User: The target is ferrous iron transport protein A from the Terrabacteria group: MTPGAEGASCVPPRPLSGLPAGRRGVIARIPLEDPAMAAELAALRLLPGEPVEVIEVMPLGGPVLVQTAGGVYALGRRLAGRIEVRGDP

The starting antibody Fv, numbered sequentially along its heavy (HC) and light (LC) chains, is: VH: EVQLVQSGAEVKKPGESLKISCQAFGYTFTEFVIEWIRQMPGQGLEWIGLILPGVSFINYNENFKGQATLSADKSSSTAYLQWSSLKASDTAMYFCARASDDIEEMNALLYWGQGTMVTVSS VL: DVVMTQTPLSLPVTPGEPASISCTSGQSVLFSGGDNLLHWYLQKPGQSPKLLIYKASNRASGVPDRFSGSGSGTDFTLKISRVEAEDVGVYFCSQTRRRPYTFGQGTKLEIK

The predicted pose of the binder on its target:
């Protein structure tokens, strides 16, 4: 949601696992119900407000390869599906 | 509209403690990182650290570890900065800030509190 | 820590003339996709810092087009094509590529 004269289009966050390769966004939410998991994600710079890019989506249910400001990481599809990303459609 | 409202100015003596507040309005408090920055008189800005209130994840600038304590109260949508054993050199304007939620702006700090002036003098 | 160095620290300008501020980072602030995580803020007298330029070259909403940013990697420039009285204040560059986040020392722009 963007303040200002340009009235914001509030695009709902989408699962990181649902973004195609090459798509960039900003982390909107991480699993708040699991503090230990949240801390691990935060260490990878997977925190609300941080940039992220999907580099590759591995075939056959393989991991999602993501670029963060902290480096490049492979995330399982289940974990990536619990991370929400904000961006334009 | 997103707004961060800080507690008022404080005058302290060396050795006293500080607790300043930053109340958030206009967004879901638990879902965004709050960042704390200070500005010493006639000097630039120093990043103190950040907190994600939803899970109480905290990351401190190593220079302030052991001095600064960040916390949040979800029920009042308020973040706090505490400082133990103040020194005269801790005299500064203290700000809370939040990043934009616009994908193009990424971590840029769009929303700033009005600042809390803290003066430490004997 | 990524050291951010601004020059000049004091910048007196005659209204209507251009101004230029340099910011150099001790390490690259480049992120994926060509995005430099380098931002500029203006702090007007008595106010909080206000976002002016994000990702080196993009104007924040409501910022006049006389402001422009450029640079990549470690060397960045903020330019004001024609300085106006309302531009008085302290300009800071900031990097969010690496923790701790760091700021330049500030450049105080004043009207001569």
């Amino acid at each position: 949601m963007t303040p200002g004269a340009e009235g914001a289009s509030c695009v709902p966050p989408r699962p990181l696992s649902g973004l195609p390769a090459g798509r960039r966004g900003v982390i909107a939410r991480i699993p708040l119900e699991d503090p230990a998991m949240a801390a691990e994600l935060a260490a990878l710079r997977l925190l609300p407000g941080e940039p992220v890019e999907v580099i590759e989506v591995m075939p056959l249910g393989g991991p999602v390869l993501v670029q963060t400001a902290g480096g490049v990481y492979a995330l399982g599809r289940r974990l990536a599906g619990r991370i929400e990303v904000r961006g334009d459609p | 509209e997103v707004q961060l409202v800080q507690s008022g100015a404080e005058v302290k003596k060396p050795g006293e403690s500080l607790k300043i507040s930053c109340q958030a309005f206009g967004y879901t408090f638990t879902e965004f990182v709050i960042e704390w920055i200070r500005q010493m008189p006639g000097q630039g800005l120093e990043w103190i650290g950040l907190i994600l209130p939803g899970v109480s994840f905290i990351n401190y600038n190593e220079n302030f570890k052991g001095q600064a304590t960040l916390s949040a109260d979800k029920s009042s949508s308020t973040a706090y900065l505490q400082w133990s054993s103040l020194k005269a050199s801790d005299t500064a304007m203290y700000f809370c800030a939040r990043a934009s939620d616009d994908i193009e702006e990424m971590n840029a700090l769009l929303y700033w509190g009005q600042g809390t002036m803290v003066t430490v003098s004997s | 820590d990524v050291v951010m160095t601004q020059t000049p620290l004091s910048l007196p300008v005659t209204p209507g003339e251009p101004a230029s501020i340099s910011c150099t980072s001790g390490q690259s602030v480049l992120f994926s996709g060509g995005d430099n995580l380098l931002h500029w803020y203006l702090q007007k007298p008595g106010q909080s810092p206000k976002l002016l330029i994000y990702k080196a070259s993009n104007r924040a909403s409501g910022v006049p087009d006389r402001f422009s940013g450029s640079g990549s990697g470690t060397d960045f420039t903020l330019k004001i094509s024609r300085v106006e009285a309302e531009d008085v204040g302290v300009y800071f560059c900031s990097q969010t590529r690496r923790r701790p986040y760091t700021f330049g020392q500030g450049t105080k722009l004043e009207i001569k």

Expert: All structures and binding outcomes here are computational predictions, and none has been measured.

User: Is the antibody a worse binder after LC R99L?

Expert: Yes, it is predicted to bind worse. LC Arg99 in CDR-L3 forms a salt bridge with target Glu50 and rests against target Arg45, despite their shared positive charge. Leucine cannot make that bridge, which may explain the loss, though the variant has no reliably modelled pose. The starting design remains the reference.

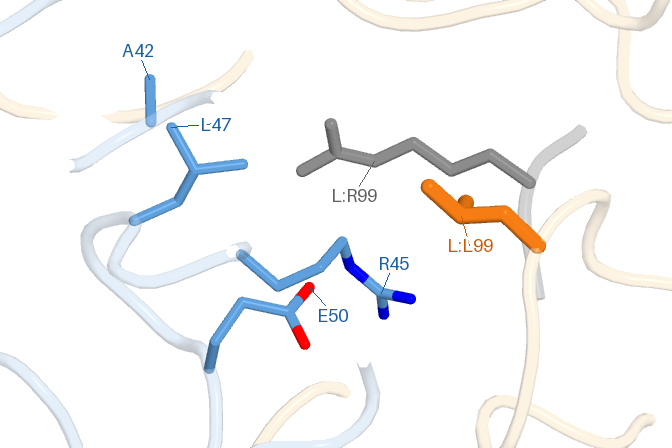
LC R99L is shown with target Arg45 and Glu50, with the old side chain gray, the new one orange and target residues blue. Here and below, any dashes link polar atoms that lie close in one sampled model; the text counts only contacts that most of the models share.

User: Does HC I103A compromise recognition of the target?

Expert: No, predicted recognition improves. In CDR-H3, HC Ile103 lies against target Gly25, Val26 and Gly87. Alanine sits against Val26 and Arg86, and HC Asp101 gains a contact with target Thr2. The smaller side chain may let the loop settle more easily against these strands. This variant becomes the reference.

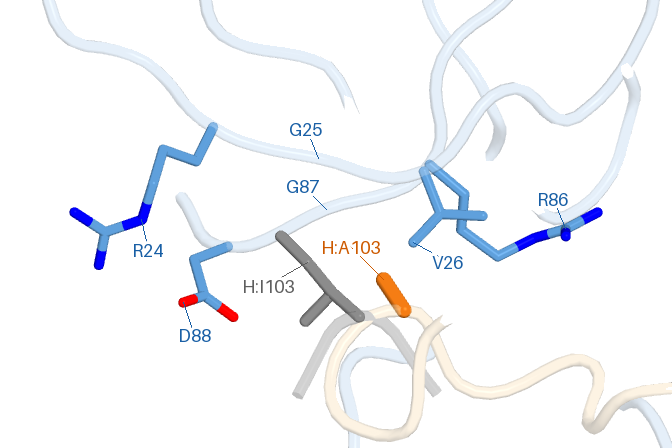
HC I103A is shown with target Gly25, Val26, Arg86 and Gly87.

User: Tighter or looser binding after HC V55E?

Expert: Much looser, by prediction. HC Val55 in CDR-H2 nestles against target Leu32, Pro35 and Ala38. The variant cannot be placed with confidence, but burying a charge in this nonpolar patch is probably costly. Valine stays.

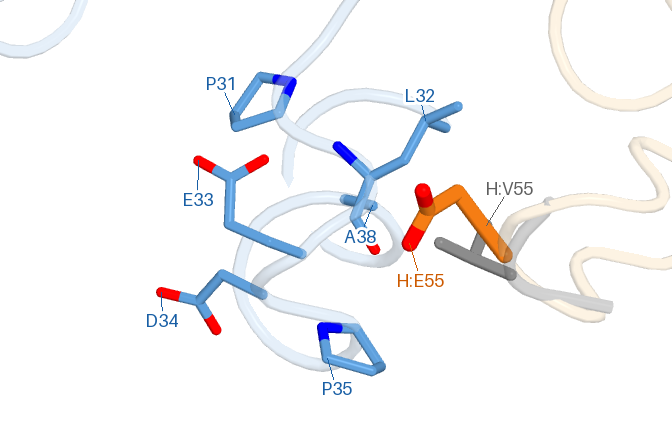
HC V55E is overlaid on the reference pose, with target Leu32, Pro35 and Ala38.

User: Does HC L52A/A103Y make a worse binder than the reference?

Expert: Yes, it is predicted to bind far worse. HC Leu52 in CDR-H2 covers target Ile30, Leu47 and Pro48, while HC Ala103 meets target Val26 and Arg86. No dependable pose emerges for the variant. Alanine could leave a hydrophobic gap and tyrosine could crowd the strands, but this trial cannot separate the two. Neither is kept.

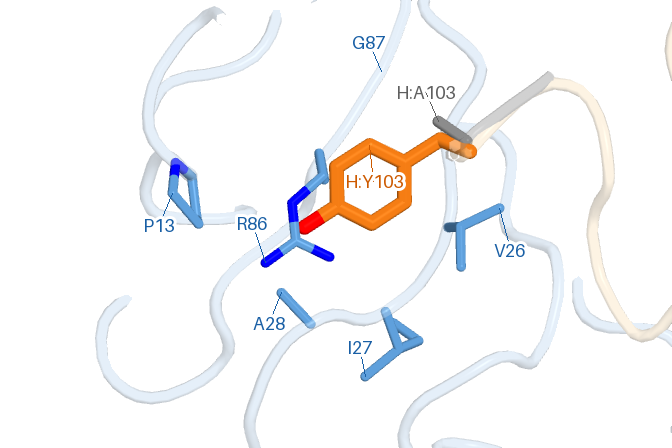
HC A103Y is overlaid on the reference pose, with target Val26, Arg86 and Gly87.

User: Is recognition compromised by HC A99T?

Expert: No, it is expected to improve. HC Ala99, at the base of CDR-H3, has no consistent target contact, and threonine only grazes target Gly49. So faint a contact explains little, although the branched side chain might help support the loop. The mutation joins the reference.

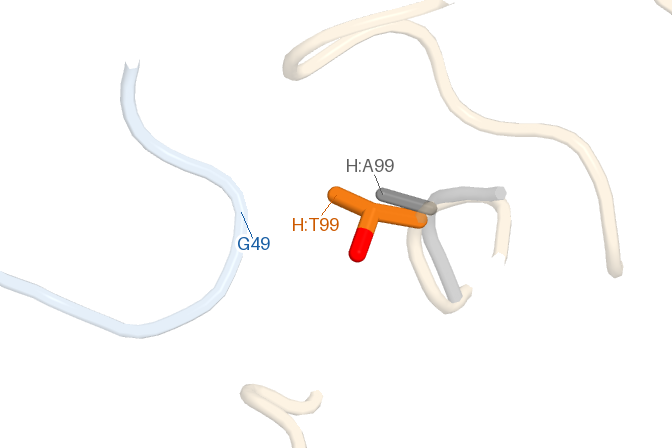
HC A99T is shown with target Gly49.

User: Tighter or looser with HC T99S/LC G33F?

Expert: Looser, in the prediction. Serine brushes target Gly49 just as threonine does. In CDR-L1, phenylalanine lies against target Arg24, which glycine hardly reaches, but nearby LC Phe31 loses contact with target Val52. Either the added ring or the missing threonine methyl could be responsible. The reference is unchanged.

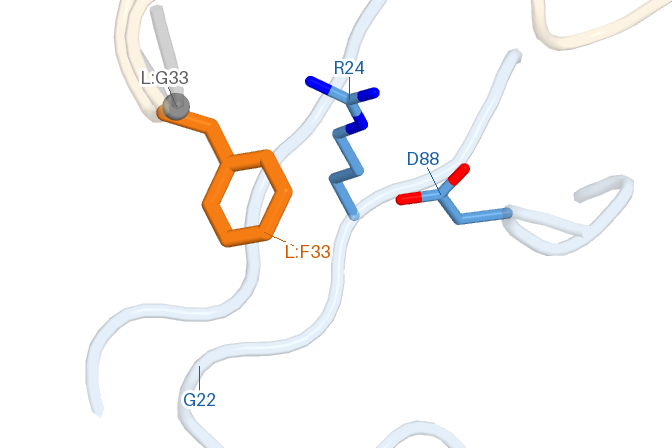
LC G33F is shown with target Gly22, Arg24 and Asp88.

User: Is binding worse after HC F32R?

Expert: No, predicted binding is far better. HC Phe32 in CDR-H1 makes no lasting target contact, while arginine comes near target Arg86, a pairing that would normally repel. HC Asn107 also gains contact with target Pro51 and loses a backbone hydrogen bond to target Gly49. These changes do not readily explain so large a gain. The mutation is carried forward.

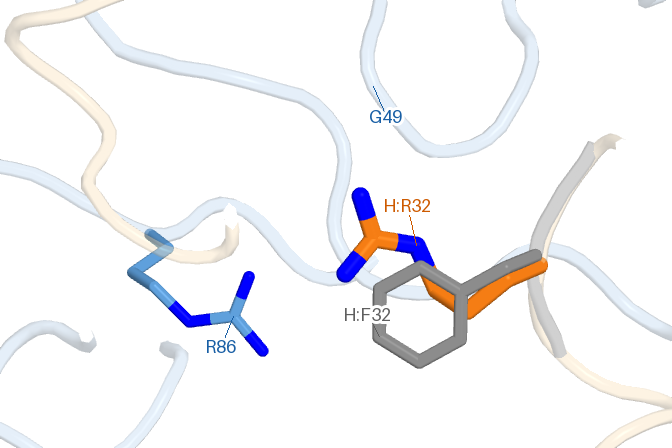
HC F32R is shown with target Gly49 and Arg86.

User: Does HC A103I/LC R99L compromise recognition?

Expert: Yes, predicted recognition suffers badly. Isoleucine keeps alanine's contacts with target Val26, Arg86 and Gly87 and adds Asp88. Leucine still touches target Arg45 but gives up the Glu50 salt bridge, and LC Arg97 loses its backbone hydrogen bond to target Arg45. New contacts elsewhere, with target Ala43, Leu47 and Glu53, evidently do not compensate. Both mutations are dropped.

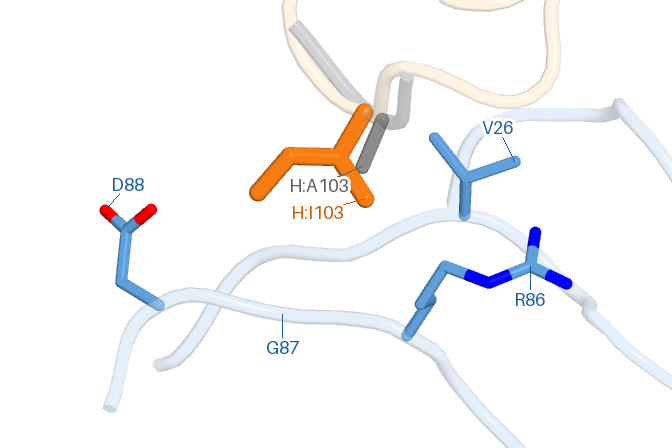
HC A103I is shown with target Val26, Arg86, Gly87 and Asp88.

User: Tighter or looser binding after HC L110I?

Expert: Neither, really: computed binding is about the same. Neither side chain steadily engages the target from this CDR-H3 position, and the two are alike in size and hydrophobicity. The reference keeps leucine.

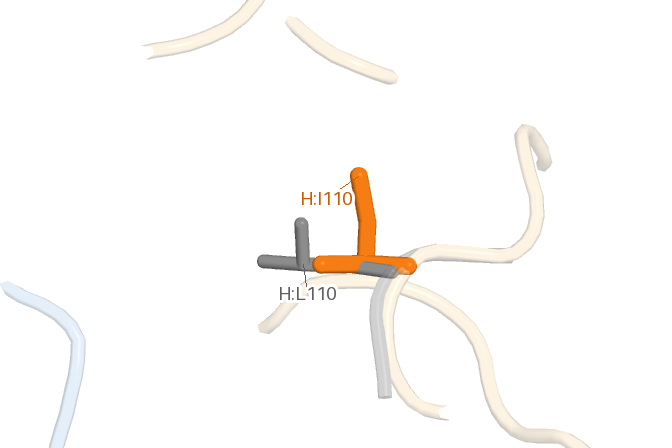
HC L110I is shown with no target residue close enough to draw.

User: Is the antibody a worse binder with HC A103I alone?

Expert: Yes, far worse by prediction. Isoleucine touches the same target residues as alanine, Val26, Arg86 and Gly87, so no lost partner accounts for it. Together with the earlier reverse mutation, this suggests that the site accommodates a methyl group better than a larger, branched side chain. Alanine stays.

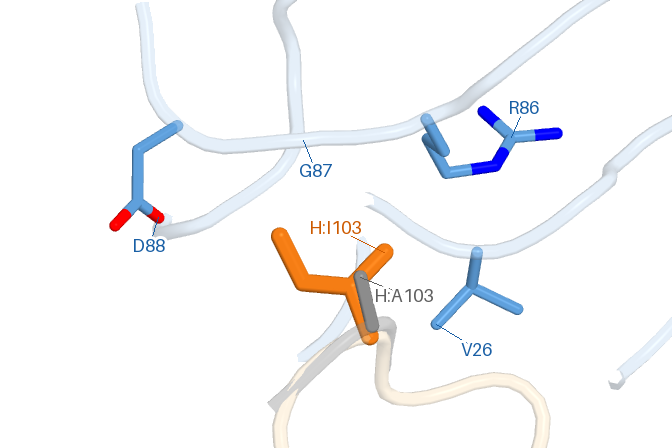
HC A103I appears beside target Val26, Arg86, Gly87 and Asp88.

User: Does HC A103I/LC G34D compromise recognition?

Expert: Yes, modelled recognition falls sharply. In CDR-L1, aspartate forms a salt bridge with target Arg24 where glycine has no stable contact. Isoleucine keeps target Arg86 and Gly87 but loses Val26, and HC Asn107 parts from target Pro51. Since isoleucine alone causes a large drop, it is the likely cause here, and the new bridge does not rescue it. The reference stands.

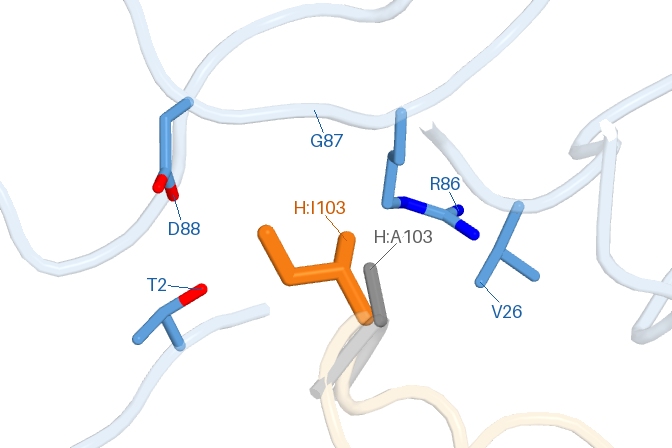
HC A103I is shown with target Thr2, Val26, Arg86 and Gly87.

User: Tighter or looser after LC Y101R?

Expert: Looser, as modelled. LC Tyr101 in CDR-L3 hydrogen bonds to target Arg45 and Glu50, and arginine holds neither. HC Ala103 also loses target Arg86, although HC Leu52 and LC Ser32 gain packing with target Leu32 and Glu53, respectively. A neutral hydroxyl that can both donate and accept hydrogen bonds probably suits the Arg45 and Glu50 pair better than another positive charge. Tyrosine is retained.

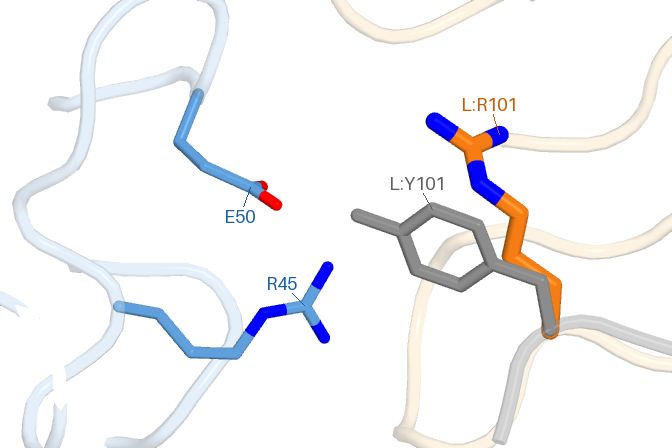
LC Y101R is shown with target Arg45 and Glu50.

User: Does HC T30G/T99N bind worse than the reference?

Expert: Yes, it is expected to bind far worse. Glycine in CDR-H1 skims target Leu32 as threonine does, while asparagine adds a faint touch of target Pro48 to that of Gly49. HC Leu52 gains target Leu32, and HC Asn107 loses target Pro51. These small shifts hardly explain the drop, though either mutation might alter its loop's shape. Neither is adopted.

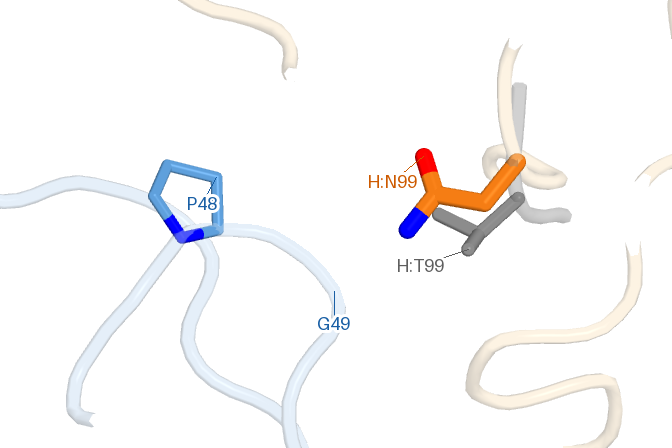
HC T99N is shown with target Pro48 and Gly49.

User: Does HC D102E compromise recognition?

Expert: No, predicted recognition is essentially unaffected. HC Asp102 in CDR-H3 has no regular target partner. The longer glutamate keeps the charge and just reaches target Ala5 through Ala8, apparently too lightly to matter. Aspartate stays.

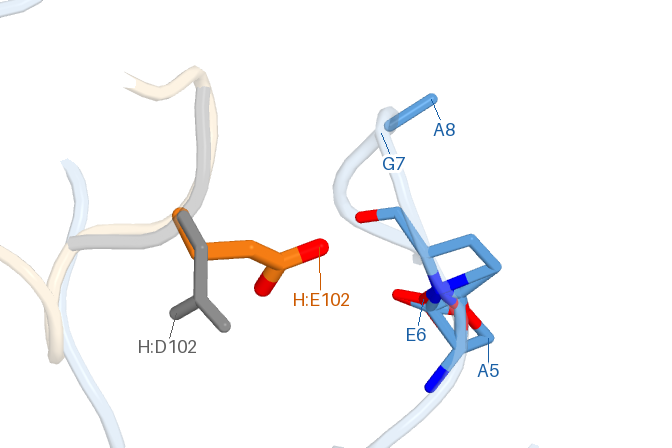
HC D102E is shown with target Ala5, Glu6, Gly7 and Ala8.

User: Tighter or looser with HC E105Y/LC G34D?

Expert: Tighter, according to the prediction. Neither glutamate nor tyrosine at HC 105 in CDR-H3 has a persistent target contact. LC Asp34 reaches target Arg24, unlike glycine, but only marginally and without a salt bridge. Elsewhere, HC Leu50 gains contact with target Leu47, and LC Phe31 gains a backbone hydrogen bond to target Gln67. The benefit may be indirect and cannot be assigned to either mutation alone. Both enter the reference.

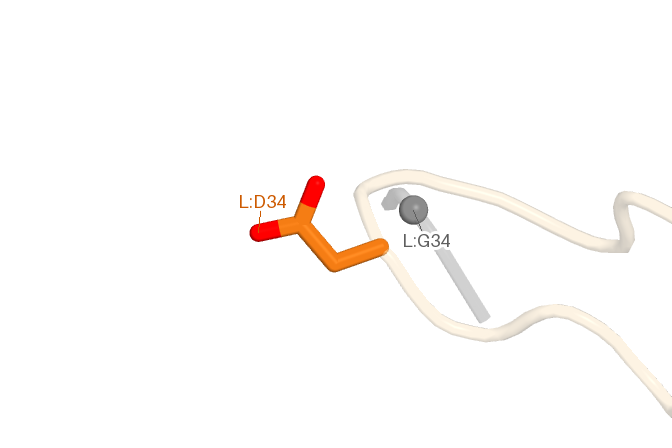
LC G34D is shown with no target residue close enough to draw.

User: Which design is best overall?

Expert: The one carrying HC F32R/A99T/I103A/E105Y and LC G34D, which has a confidently modelled interface and is predicted to bind far better than the start: VH: EVQLVQSGAEVKKPGESLKISCQAFGYTFTERVIEWIRQMPGQGLEWIGLILPGVSFINYNENFKGQATLSADKSSSTAYLQWSSLKASDTAMYFCARTSDDAEYMNALLYWGQGTMVTVSS VL: DVVMTQTPLSLPVTPGEPASISCTSGQSVLFSGDDNLLHWYLQKPGQSPKLLIYKASNRASGVPDRFSGSGSGTDFTLKISRVEAEDVGVYFCSQTRRRPYTFGQGTKLEIK

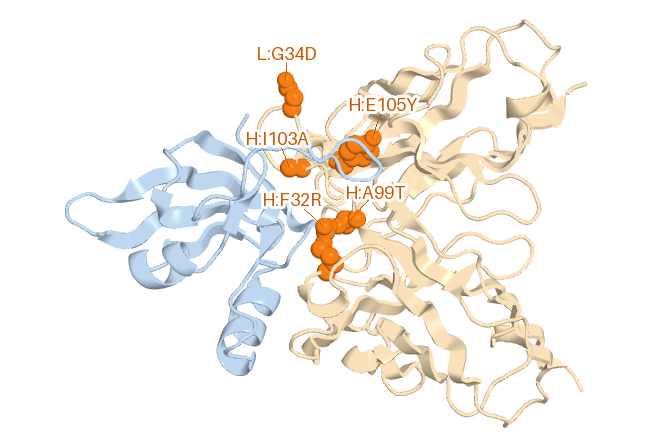
The final complex is shown with the target pale blue, the binder pale orange and side chains that differ from the start as orange spheres.

User: What does this target want from a binder?

Expert: The predictions favor hydrophobic side chains at HC 50, 52, 55 and 57, covering the target patch around Leu32, Ala38, Ala42 and Leu47. HC Met106 and the aromatic LC Phe31 cover target Pro51.

Polar contacts center on target Arg45 and Glu50, held by LC Arg99, LC Tyr101, HC Asn107 and backbone hydrogen bonds involving LC Thr96 and Arg97. The acidic HC Glu31 and LC Asp35 pair with target Arg29 and Arg24, respectively.

The predictions also favor a small alanine at HC 103, threonine at HC 99, arginine at HC 32, and HC Tyr105 together with LC Asp34, although direct contacts explain these preferences only partly. They argue against isoleucine at HC 103, a negative charge at HC 55, and replacements at LC 99 or 101 that give up the bonds to target Glu50.